Researcher: How does a nanobody grip helices whose exposed face mixes acids and bases with only scattered nonpolar side chains? The target is a four-helix bundle copper-binding protein from Glomeromycetes.

The target sequence is: MAQTSKSNFEQMKYCMDSSAACLNCAEHASDEGCARTCRINAELASCTAKLMSLNAPQLNTLIDLTIKSSKECAEMCIKHKNDHCQTCAHSCQNLAQSLRQVTE

The starting nanobody is: QVQLAETGGGLVQPGGARTLSCAASESISSFEYMGWYRQAPGKPRELVAEISSEGNLMYGDSLKGRFTISRDNAANTVNLQMNNLAPEDTALYYCNAVRFRGTRLSTYWGQGTQVTVSS

Predicted complex (target, then binder):
């Protein structure tokens, strides 16, 4: 499927960036709650990108869930001063903002 | 019908300060997130500051610690203190509120208040 919408491409990039940042943060997190939250968000973000490429009927519900998860992840990660958590926090906030444009 | 009303905009000299206020038609405690976004001409809307119902803070990358968001429960407002303003801070500033009912997202925006920093 080479005909992904131009508007979806930017959101898909944010999804994959956030997924990668969250997995990296989870690998280095000392707080188990933070690591679990990041792993959950990484899965939701990756799934969102895949469903965007499929234009799946479940997409809007998944987007809302992923926005909520990304904001929760950002709030948790921003409290930790290390580079991995800060990068994750900002990528999650950027993803949440990008996805809101789709549902607004 | 949720309504958000911004006040405090206007013309400011470089280096000046200004406080924006957002009044909500419902209790501000009913929203999971409230905050401020801004949009300069020709640019996408960007986060300035956000405060969660639990008091957690998130700031946009470009602010360099010059802005502070706070809740005023007595006035039922969310306020943005802006210090050391520069021409690049010129923008339309929007109040935003976010509510989740389960996983369902509801987003509310004010009409915006213009802040113009001139030299």
């Amino acid at each position: 499927m080479a005909q992904t919408s131009k508007s979806n491409f930017e959101q898909m990039k944010y999804c994959m960036d956030s997924s990668a940042a969250c997995l990296n943060c989870a690998e280095h997190a000392s707080d188990e709650g933070c690591a679990r939250t990041c792993r959950i968000n990484a899965e939701l973000a990756s799934c969102t990108a895949k469903l965007m490429s499929l234009n799946a009927p479940q997409l809007n519900t998944l987007i809302d869930l992923t926005i909520k998860s990304s904001k929760e992840c950002a709030e948790m990660c921003i409290k930790h001063k290390n580079d991995h958590c800060q990068t994750c926090a900002h990528s999650c906030q950027n993803l949440a903002q990008s996805l809101r444009q789709v549902t607004e | 019908q949720v309504q958000l009303a911004e006040t405090g905009g206007g013309l400011v000299q470089p280096g000046g300060a200004r406080t924006l206020s957002c009044a909500a038609s419902e209790s501000i405690s009913s929203f999971e997130y409230m905050g401020w976004y801004r949009q300069a001409p020709g640019k996408p809307r960007e986060l300035v500051a956000e405060i969660s119902s639990e008091g957690n803070l998130m700031y946009g990358d470009s602010l360099k610690g010059r802005f502070t968001i706070s809740r005023d429960n007595a006035a039922n407002t969310v306020n943005l203190q802006m210090n050391n303003l520069a021409p690049e801070d010129t923008a339309l500033y929007y109040c935003n509120a976010v509510r989740f009912r389960g996983t369902r997202l509801s987003t509310y925006w004010g009409q915006g208040t213009q802040v113009t920093v001139s030299s």

Modeller: It has to accommodate those charges while covering what hydrocarbon it can reach. Every structure and binding effect here is a computational prediction, with nothing measured. Numbering is sequential along each chain, with no antibody scheme. The best design so far is the template for each variant.

Researcher: What does N to F at position 56 do?

Modeller: This CDR2 asparagine rests against target E75 and hydrogen-bonds to it. Predicted binding is essentially unchanged. The ring reaches target E75 and I78, but the pose shifts and both binder N56 and Y33 give up their bonds to E75, so gains may offset losses. The template stays.

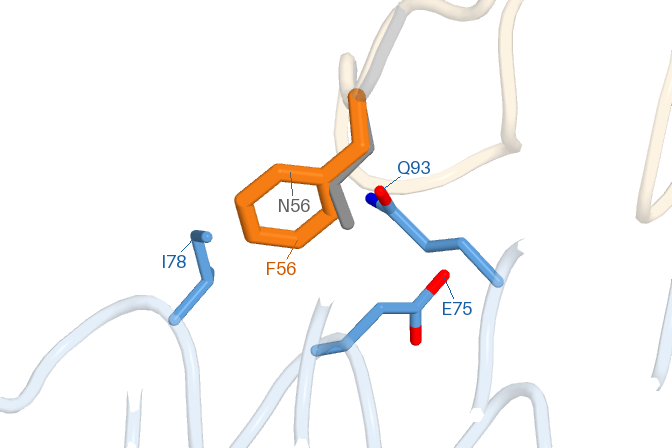
N to F at position 56 near target E75, I78 and Q93, with the old binder laid onto the new pose, the old side chain gray, the new one orange and target residues blue. Each close-up shows one of several predicted models, with close polar atoms joined by dashes; the text goes by what most predictions agree on, which may be fewer bonds.

Researcher: And L to I at position 105?

Modeller: This CDR3 leucine contacts target D64 and I67, and its backbone hydrogen-bonds to D64. The variant ranks worse and is dropped. Isoleucine adds contact with target K68 but loses the backbone bond, perhaps because branching near the backbone alters how the loop sits.

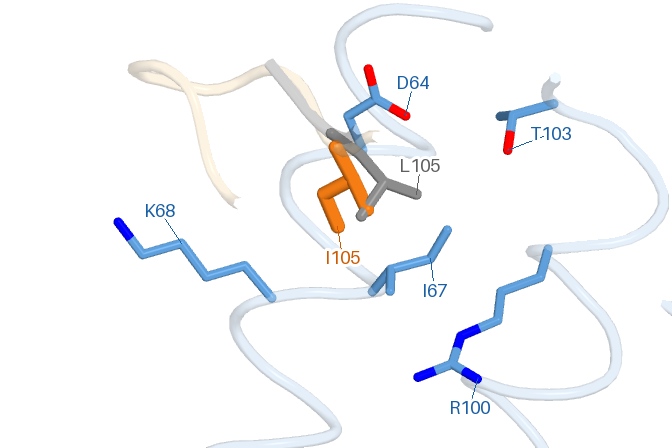
L to I at position 105, near target D64, I67, K68 and R100.

Researcher: What about V to L at position 98?

Modeller: The valine, also in CDR3, only grazes target R100. The mutation is predicted to boost binding greatly, making this the new template. Leucine reaches both K71 and R100 on the target. Lysine and arginine have hydrocarbon stems beneath their charged tips, and the longer side chain probably fills a gap between them.

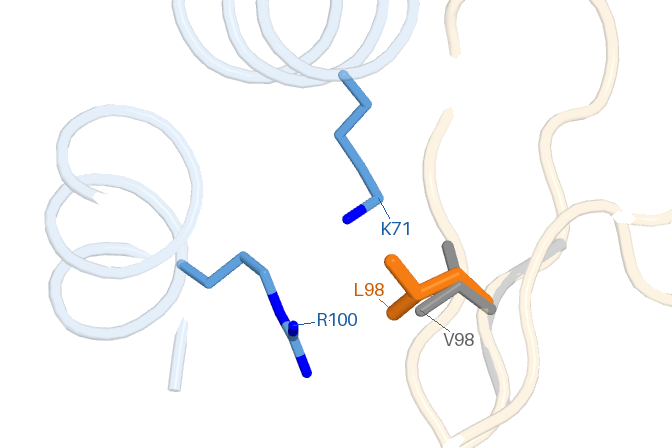
V to L at position 98, with target K71 and R100.

Researcher: How does F to Y at position 100 fare?

Modeller: The CDR3 phenylalanine lies against target K68. Tyrosine ranks about level and is not kept. It touches target D64 and K68 and hydrogen-bonds to their backbone, but binder G102 loses its own bond to K68, which may cancel the gain.

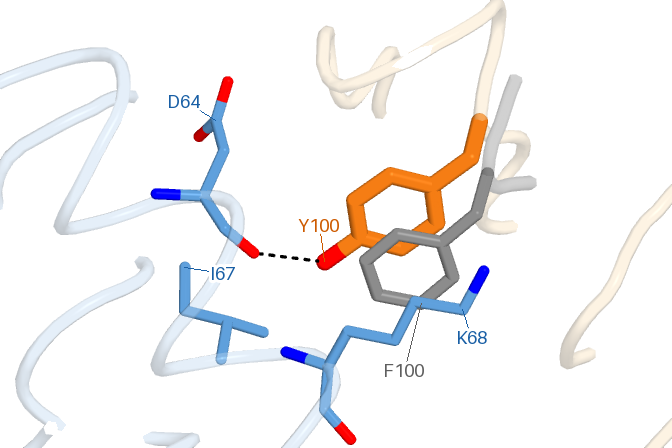
F to Y at position 100, beside target D64, I67 and K68.

Researcher: Suppose we combine E to H at position 50, S to K at position 52 and L to Q at position 98.

Modeller: Binder E50 forms a salt bridge with target K71, S52 skims target E75, and L98 meets target K71 and R100. This variant underperforms badly in silico and is discarded. It has no reliable pose from which to read contacts. Removing both an acidic and a nonpolar partner of K71 could be costly, but no single mutation can be blamed.

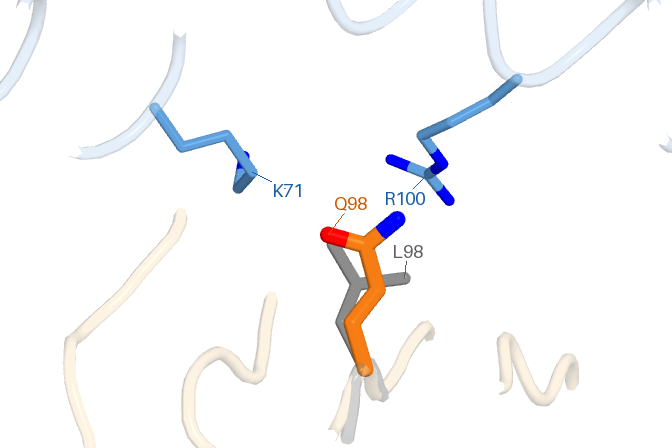
L to Q at position 98 near target K71 and R100, with the variant laid onto the earlier design's pose.

Researcher: What about L to F at position 57, F to H at position 100 and T to L at position 107?

Modeller: Binder L57 hardly reaches target I78, F100 leans on target K68, and T107 touches target E104. Predicted binding is sharply reduced, so the template stands. The placement is too uncertain for contacts to explain the drop or point to one mutation.

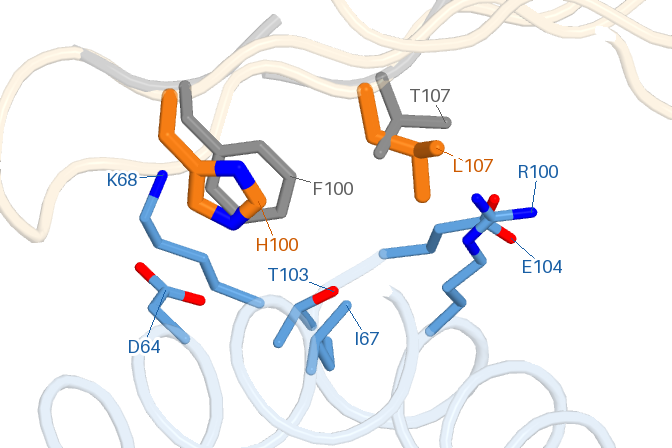
F to H at position 100 and T to L at position 107, near target D64, I67, K68, R100 and E104.

Researcher: And N to S at position 56, L to V at position 98 and L to I at position 105?

Modeller: Binder N56 bonds to target E75, L98 spans target K71 and R100, and L105 meets target D64 and I67. The combination ranks far worse and is set aside. Serine preserves the E75 bond, but valine falls short of K71 and isoleucine again lacks the backbone bond to D64. Both CDR3 results fit the single variants, so both probably contribute.

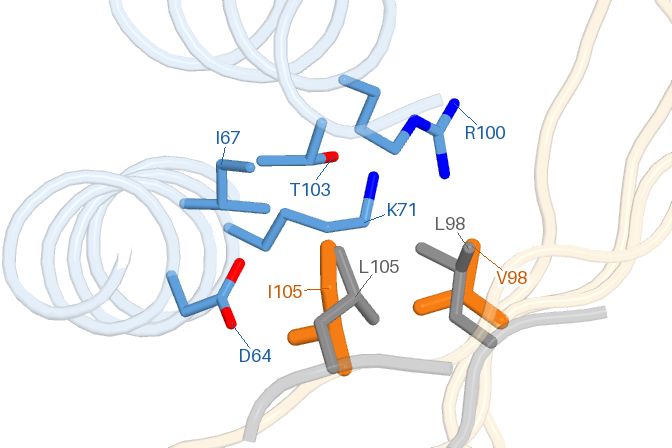
L to I at position 105 and L to V at position 98, with target D64, I67, K71 and R100.

Researcher: What happens with T to V at position 103, L to F at position 105 and T to L at position 107?

Modeller: In the template, these CDR3 residues touch target L65, target D64 and I67, and target E104, respectively. There is little change in predicted binding, and none is kept. Valine stays on L65, phenylalanine extends to target R100 and T103 but loses the D64 bond, and leucine moves to R100. Hydrogen bonds come and go elsewhere, so several effects may cancel.

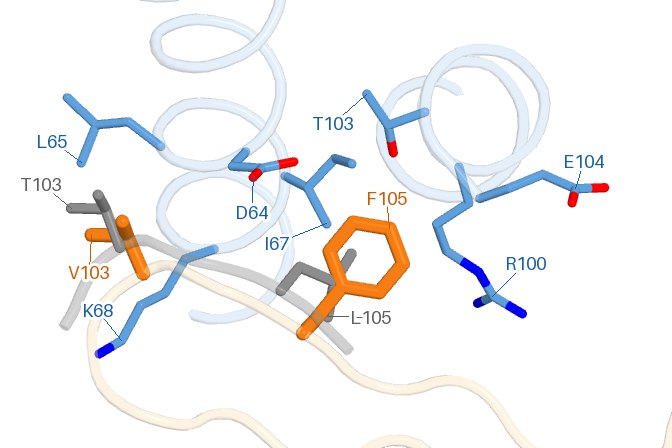
L to F at position 105 and T to V at position 103, near target D64, L65, I67, K68 and R100.

Researcher: What does N to V at position 56 give?

Modeller: The asparagine still touches and hydrogen-bonds to target E75. Valine outperforms it in silico and joins the template. It nestles against target E75 and K79, while binder S52 gains a bond to E75 and binder M58 reaches target A89. A compact nonpolar group may cover these stems without the pose shift seen with phenylalanine, leaving the carboxylate to a neighbour.

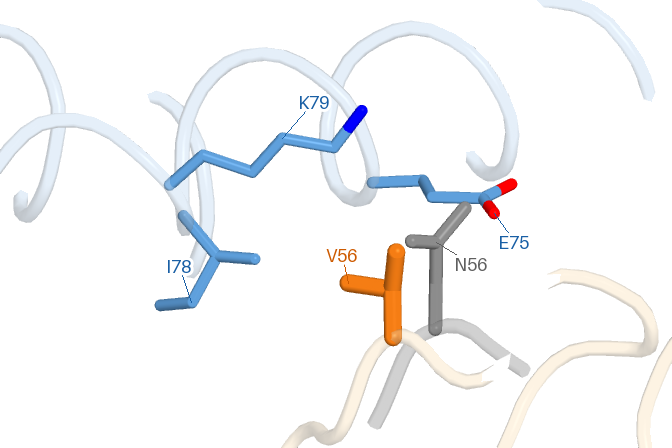
N to V at position 56, with target E75, I78 and K79.

Researcher: And T to V at position 103 alone?

Modeller: The threonine sits against target L65. The ranking hardly moves, so threonine stays. Valine has a similar shape and makes the same contact, suggesting the hydroxyl matters little.

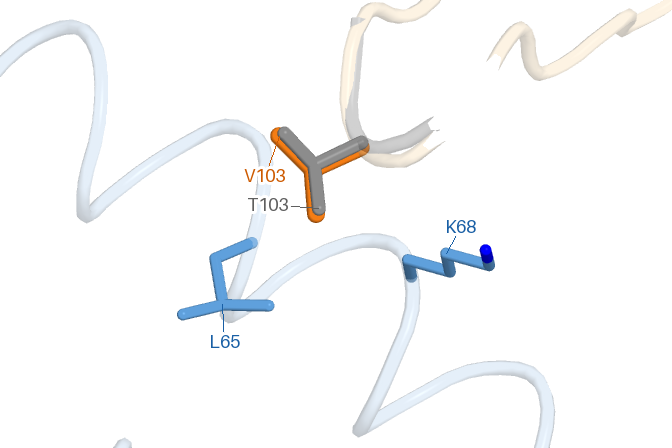
T to V at position 103, beside target L65 and K68.

Researcher: How about E to R at position 54, M to F at position 58 and T to S at position 107?

Modeller: Binder E54 lies at the edge of target E75, M58 covers target A74, I78, A89 and Q93, and T107 touches target E104. Predicted binding is improved, and all three carry forward. Arginine forms a salt bridge with E75, phenylalanine trades A74 for target H90, and serine hydrogen-bonds to target R100 and E104. Binder E50 also gains a bond to Q93. Each could help, but this variant cannot divide the credit.

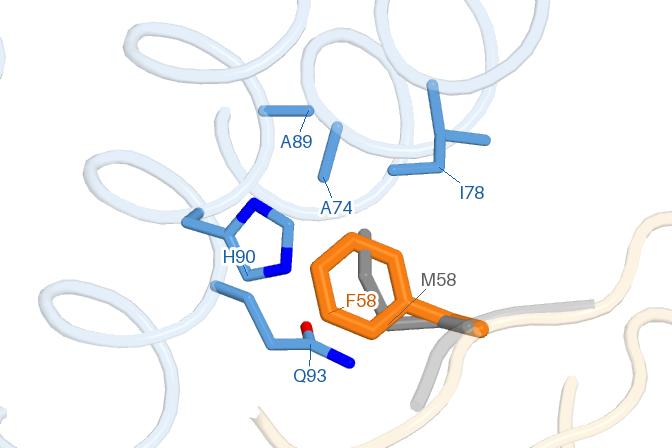
M to F at position 58, among target A74, I78, A89, H90 and Q93.

Researcher: What about L to N at position 57?

Modeller: This CDR2 leucine only brushes target I78. The variant ranks about the same and is not adopted. Asparagine is equally peripheral, which probably explains the indifference.

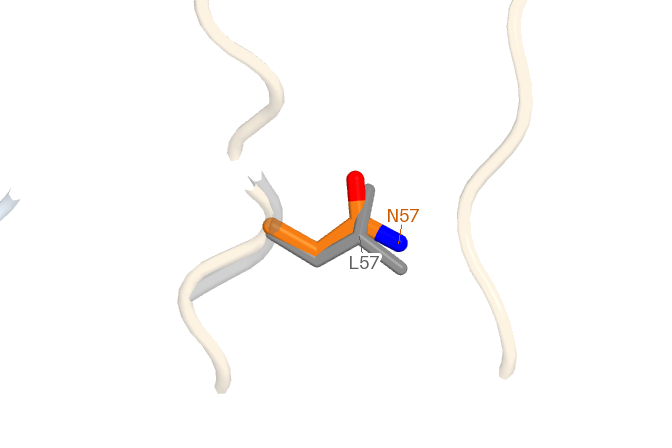
L to N at position 57, with no target residue close enough to be drawn.

Researcher: And Y to N at position 59?

Modeller: The CDR2 tyrosine has only glancing contact with target H90. Predicted binding holds steady, as does the template. Asparagine scarcely reaches H90 either, so the ring seems to contribute little here.

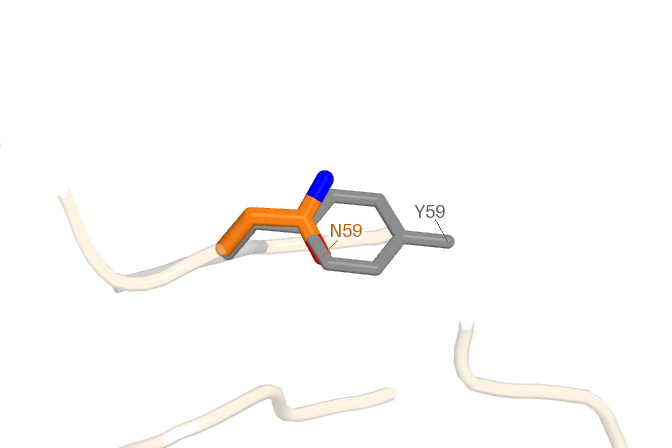
Y to N at position 59, with no target residue near enough to show.

Researcher: What does S to T at position 52 do?

Modeller: The serine now hydrogen-bonds to target E75. Threonine performs comparably in silico and is not kept. It retains the bond and adds contact with E75, but binder Y33 loses its bond to that glutamate, possibly an even trade.

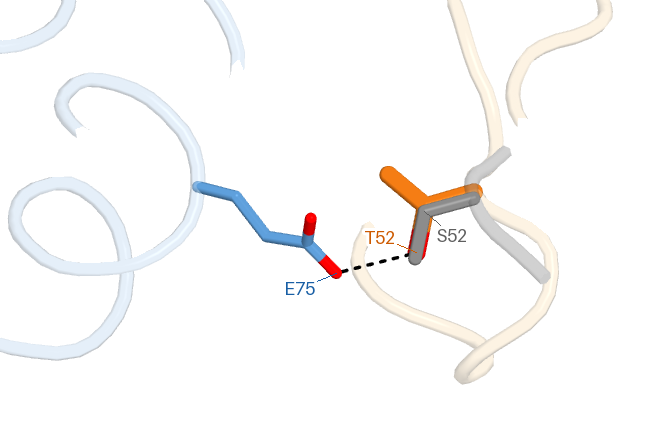
S to T at position 52, beside target E75.

Researcher: Consider V to N at position 56, F to L at position 58 and T to S at position 103.

Modeller: Binder V56 contacts target E75 and K79, F58 covers target I78, A89, H90 and Q93, and T103 touches target L65. Together the mutations are predicted to diminish binding, so they are dropped. Asparagine loses K79, leucine loses A89 and H90, and serine keeps L65. Binder E50's bond to Q93 also goes. Thinner coverage by CDR2 is a plausible cause, consistent with valine's earlier advantage, though leucine's share is unknown.

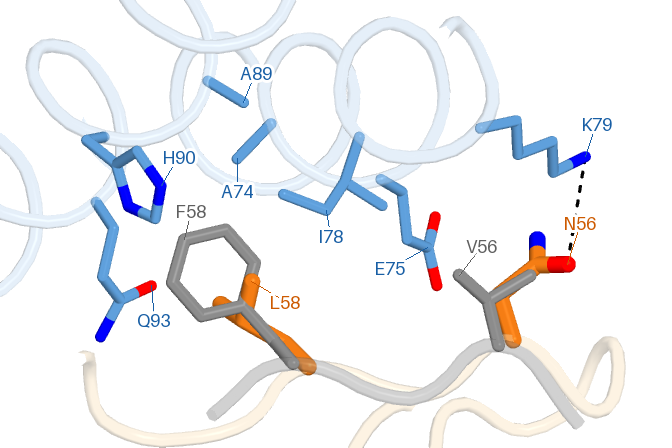
F to L at position 58 and V to N at position 56, near target E75, I78, K79, A89, H90 and Q93.

Researcher: What about Y to F at position 33?

Modeller: This CDR1 tyrosine lies along target K71 and hydrogen-bonds to target E75. Predicted binding is about the same, and tyrosine remains. Phenylalanine touches both residues without the bond, which may be dispensable with binder S52 and R54 already engaging E75.

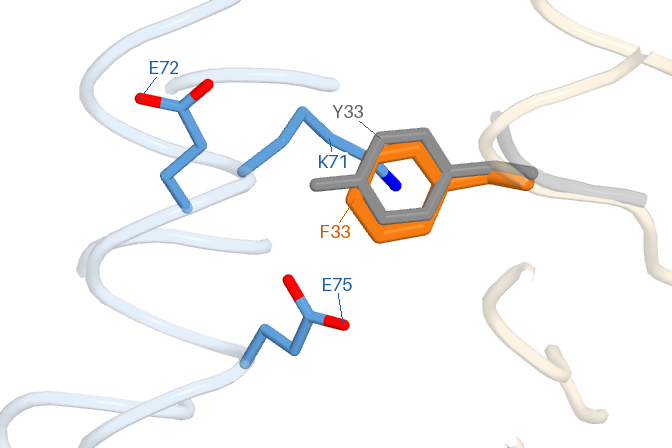
Y to F at position 33, with target K71, E72 and E75.

Researcher: And R to F at position 54?

Modeller: The CDR2 arginine makes a salt bridge with target E75. The variant underperforms in silico, so arginine stays. Phenylalanine makes only slight contact with E75 and cannot pair with its charge, which suggests the salt bridge is useful.

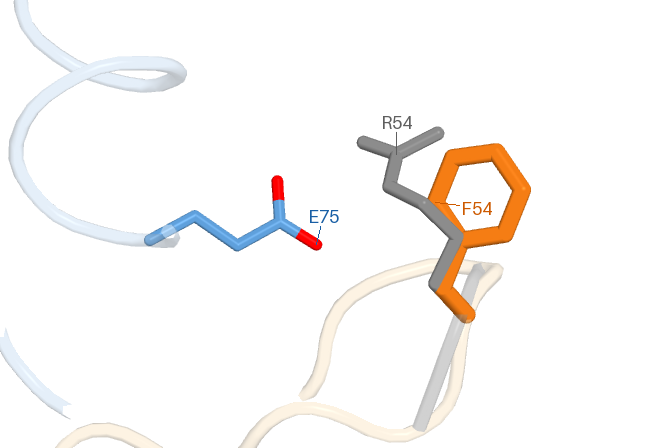
R to F at position 54, beside target E75.

Researcher: How does Y to I at position 59 fare?

Modeller: The tyrosine sits at the fringe of target H90. Isoleucine ranks no differently overall and is not adopted. It too stays peripheral, and small contact changes in the binder's framework appear to balance out.

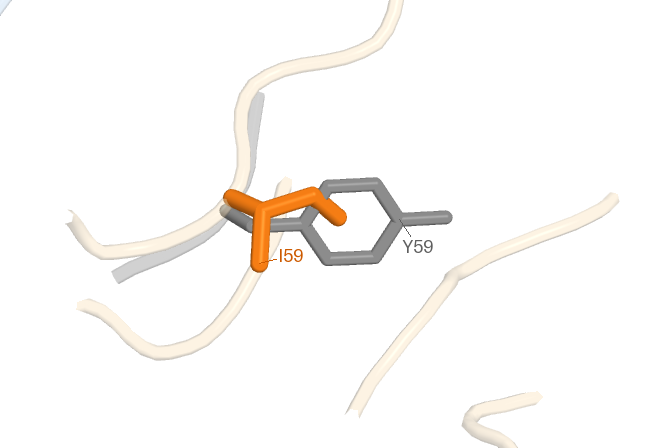
Y to I at position 59, with no target residue within drawing range.

Researcher: Which design comes out best overall?

Modeller: The one carrying R54, V56, F58, L98 and S107. It ranks far better than the start, and its predicted interface is confident.

Its sequence is: QVQLAETGGGLVQPGGARTLSCAASESISSFEYMGWYRQAPGKPRELVAEISSRGVLFYGDSLKGRFTISRDNAANTVNLQMNNLAPEDTALYYCNALRFRGTRLSSYWGQGTQVTVSS

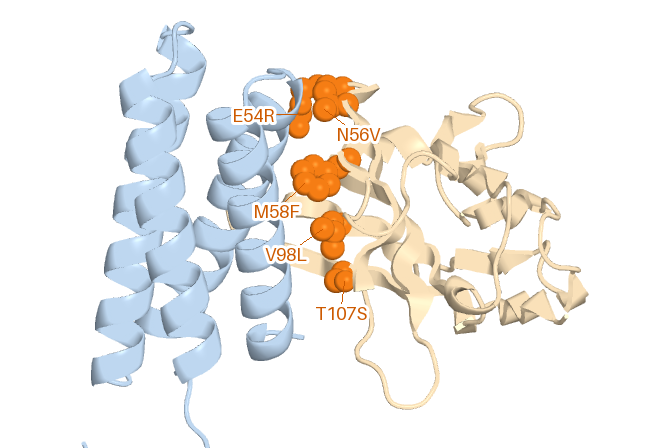
The whole final complex, with the target pale blue, the binder pale orange and side chains that differ from the start as orange spheres.

Researcher: So what does this target want from a binder?

Modeller: The predictions favor nonpolar side chains fitted against the stems of charged residues. The clearest case is leucine at binder position 98, reaching target K71 and R100, followed by valine at 56, against target E75 and K79. Leucine is preferred over isoleucine at binder position 105, where the backbone bonds to target D64.

Polar partners complete the fit: arginine at binder position 54 and a hydroxyl at 52 face target E75, while binder E50 pairs with target K71. Binder F58, over target I78, A89, H90 and Q93, and binder S107, by target R100 and E104, belong to the favored design, though neither is tested alone. Aromatic rings at binder positions 33 and 100 cover target K71 and K68, with a hydroxyl optional. Binder positions 57, 59 and 103 tolerate the single substitutions tried.

The predictions argue against shortening binder L98, replacing binder R54 with phenylalanine, or counting on a new contact that costs an existing hydrogen bond to improve the design by itself.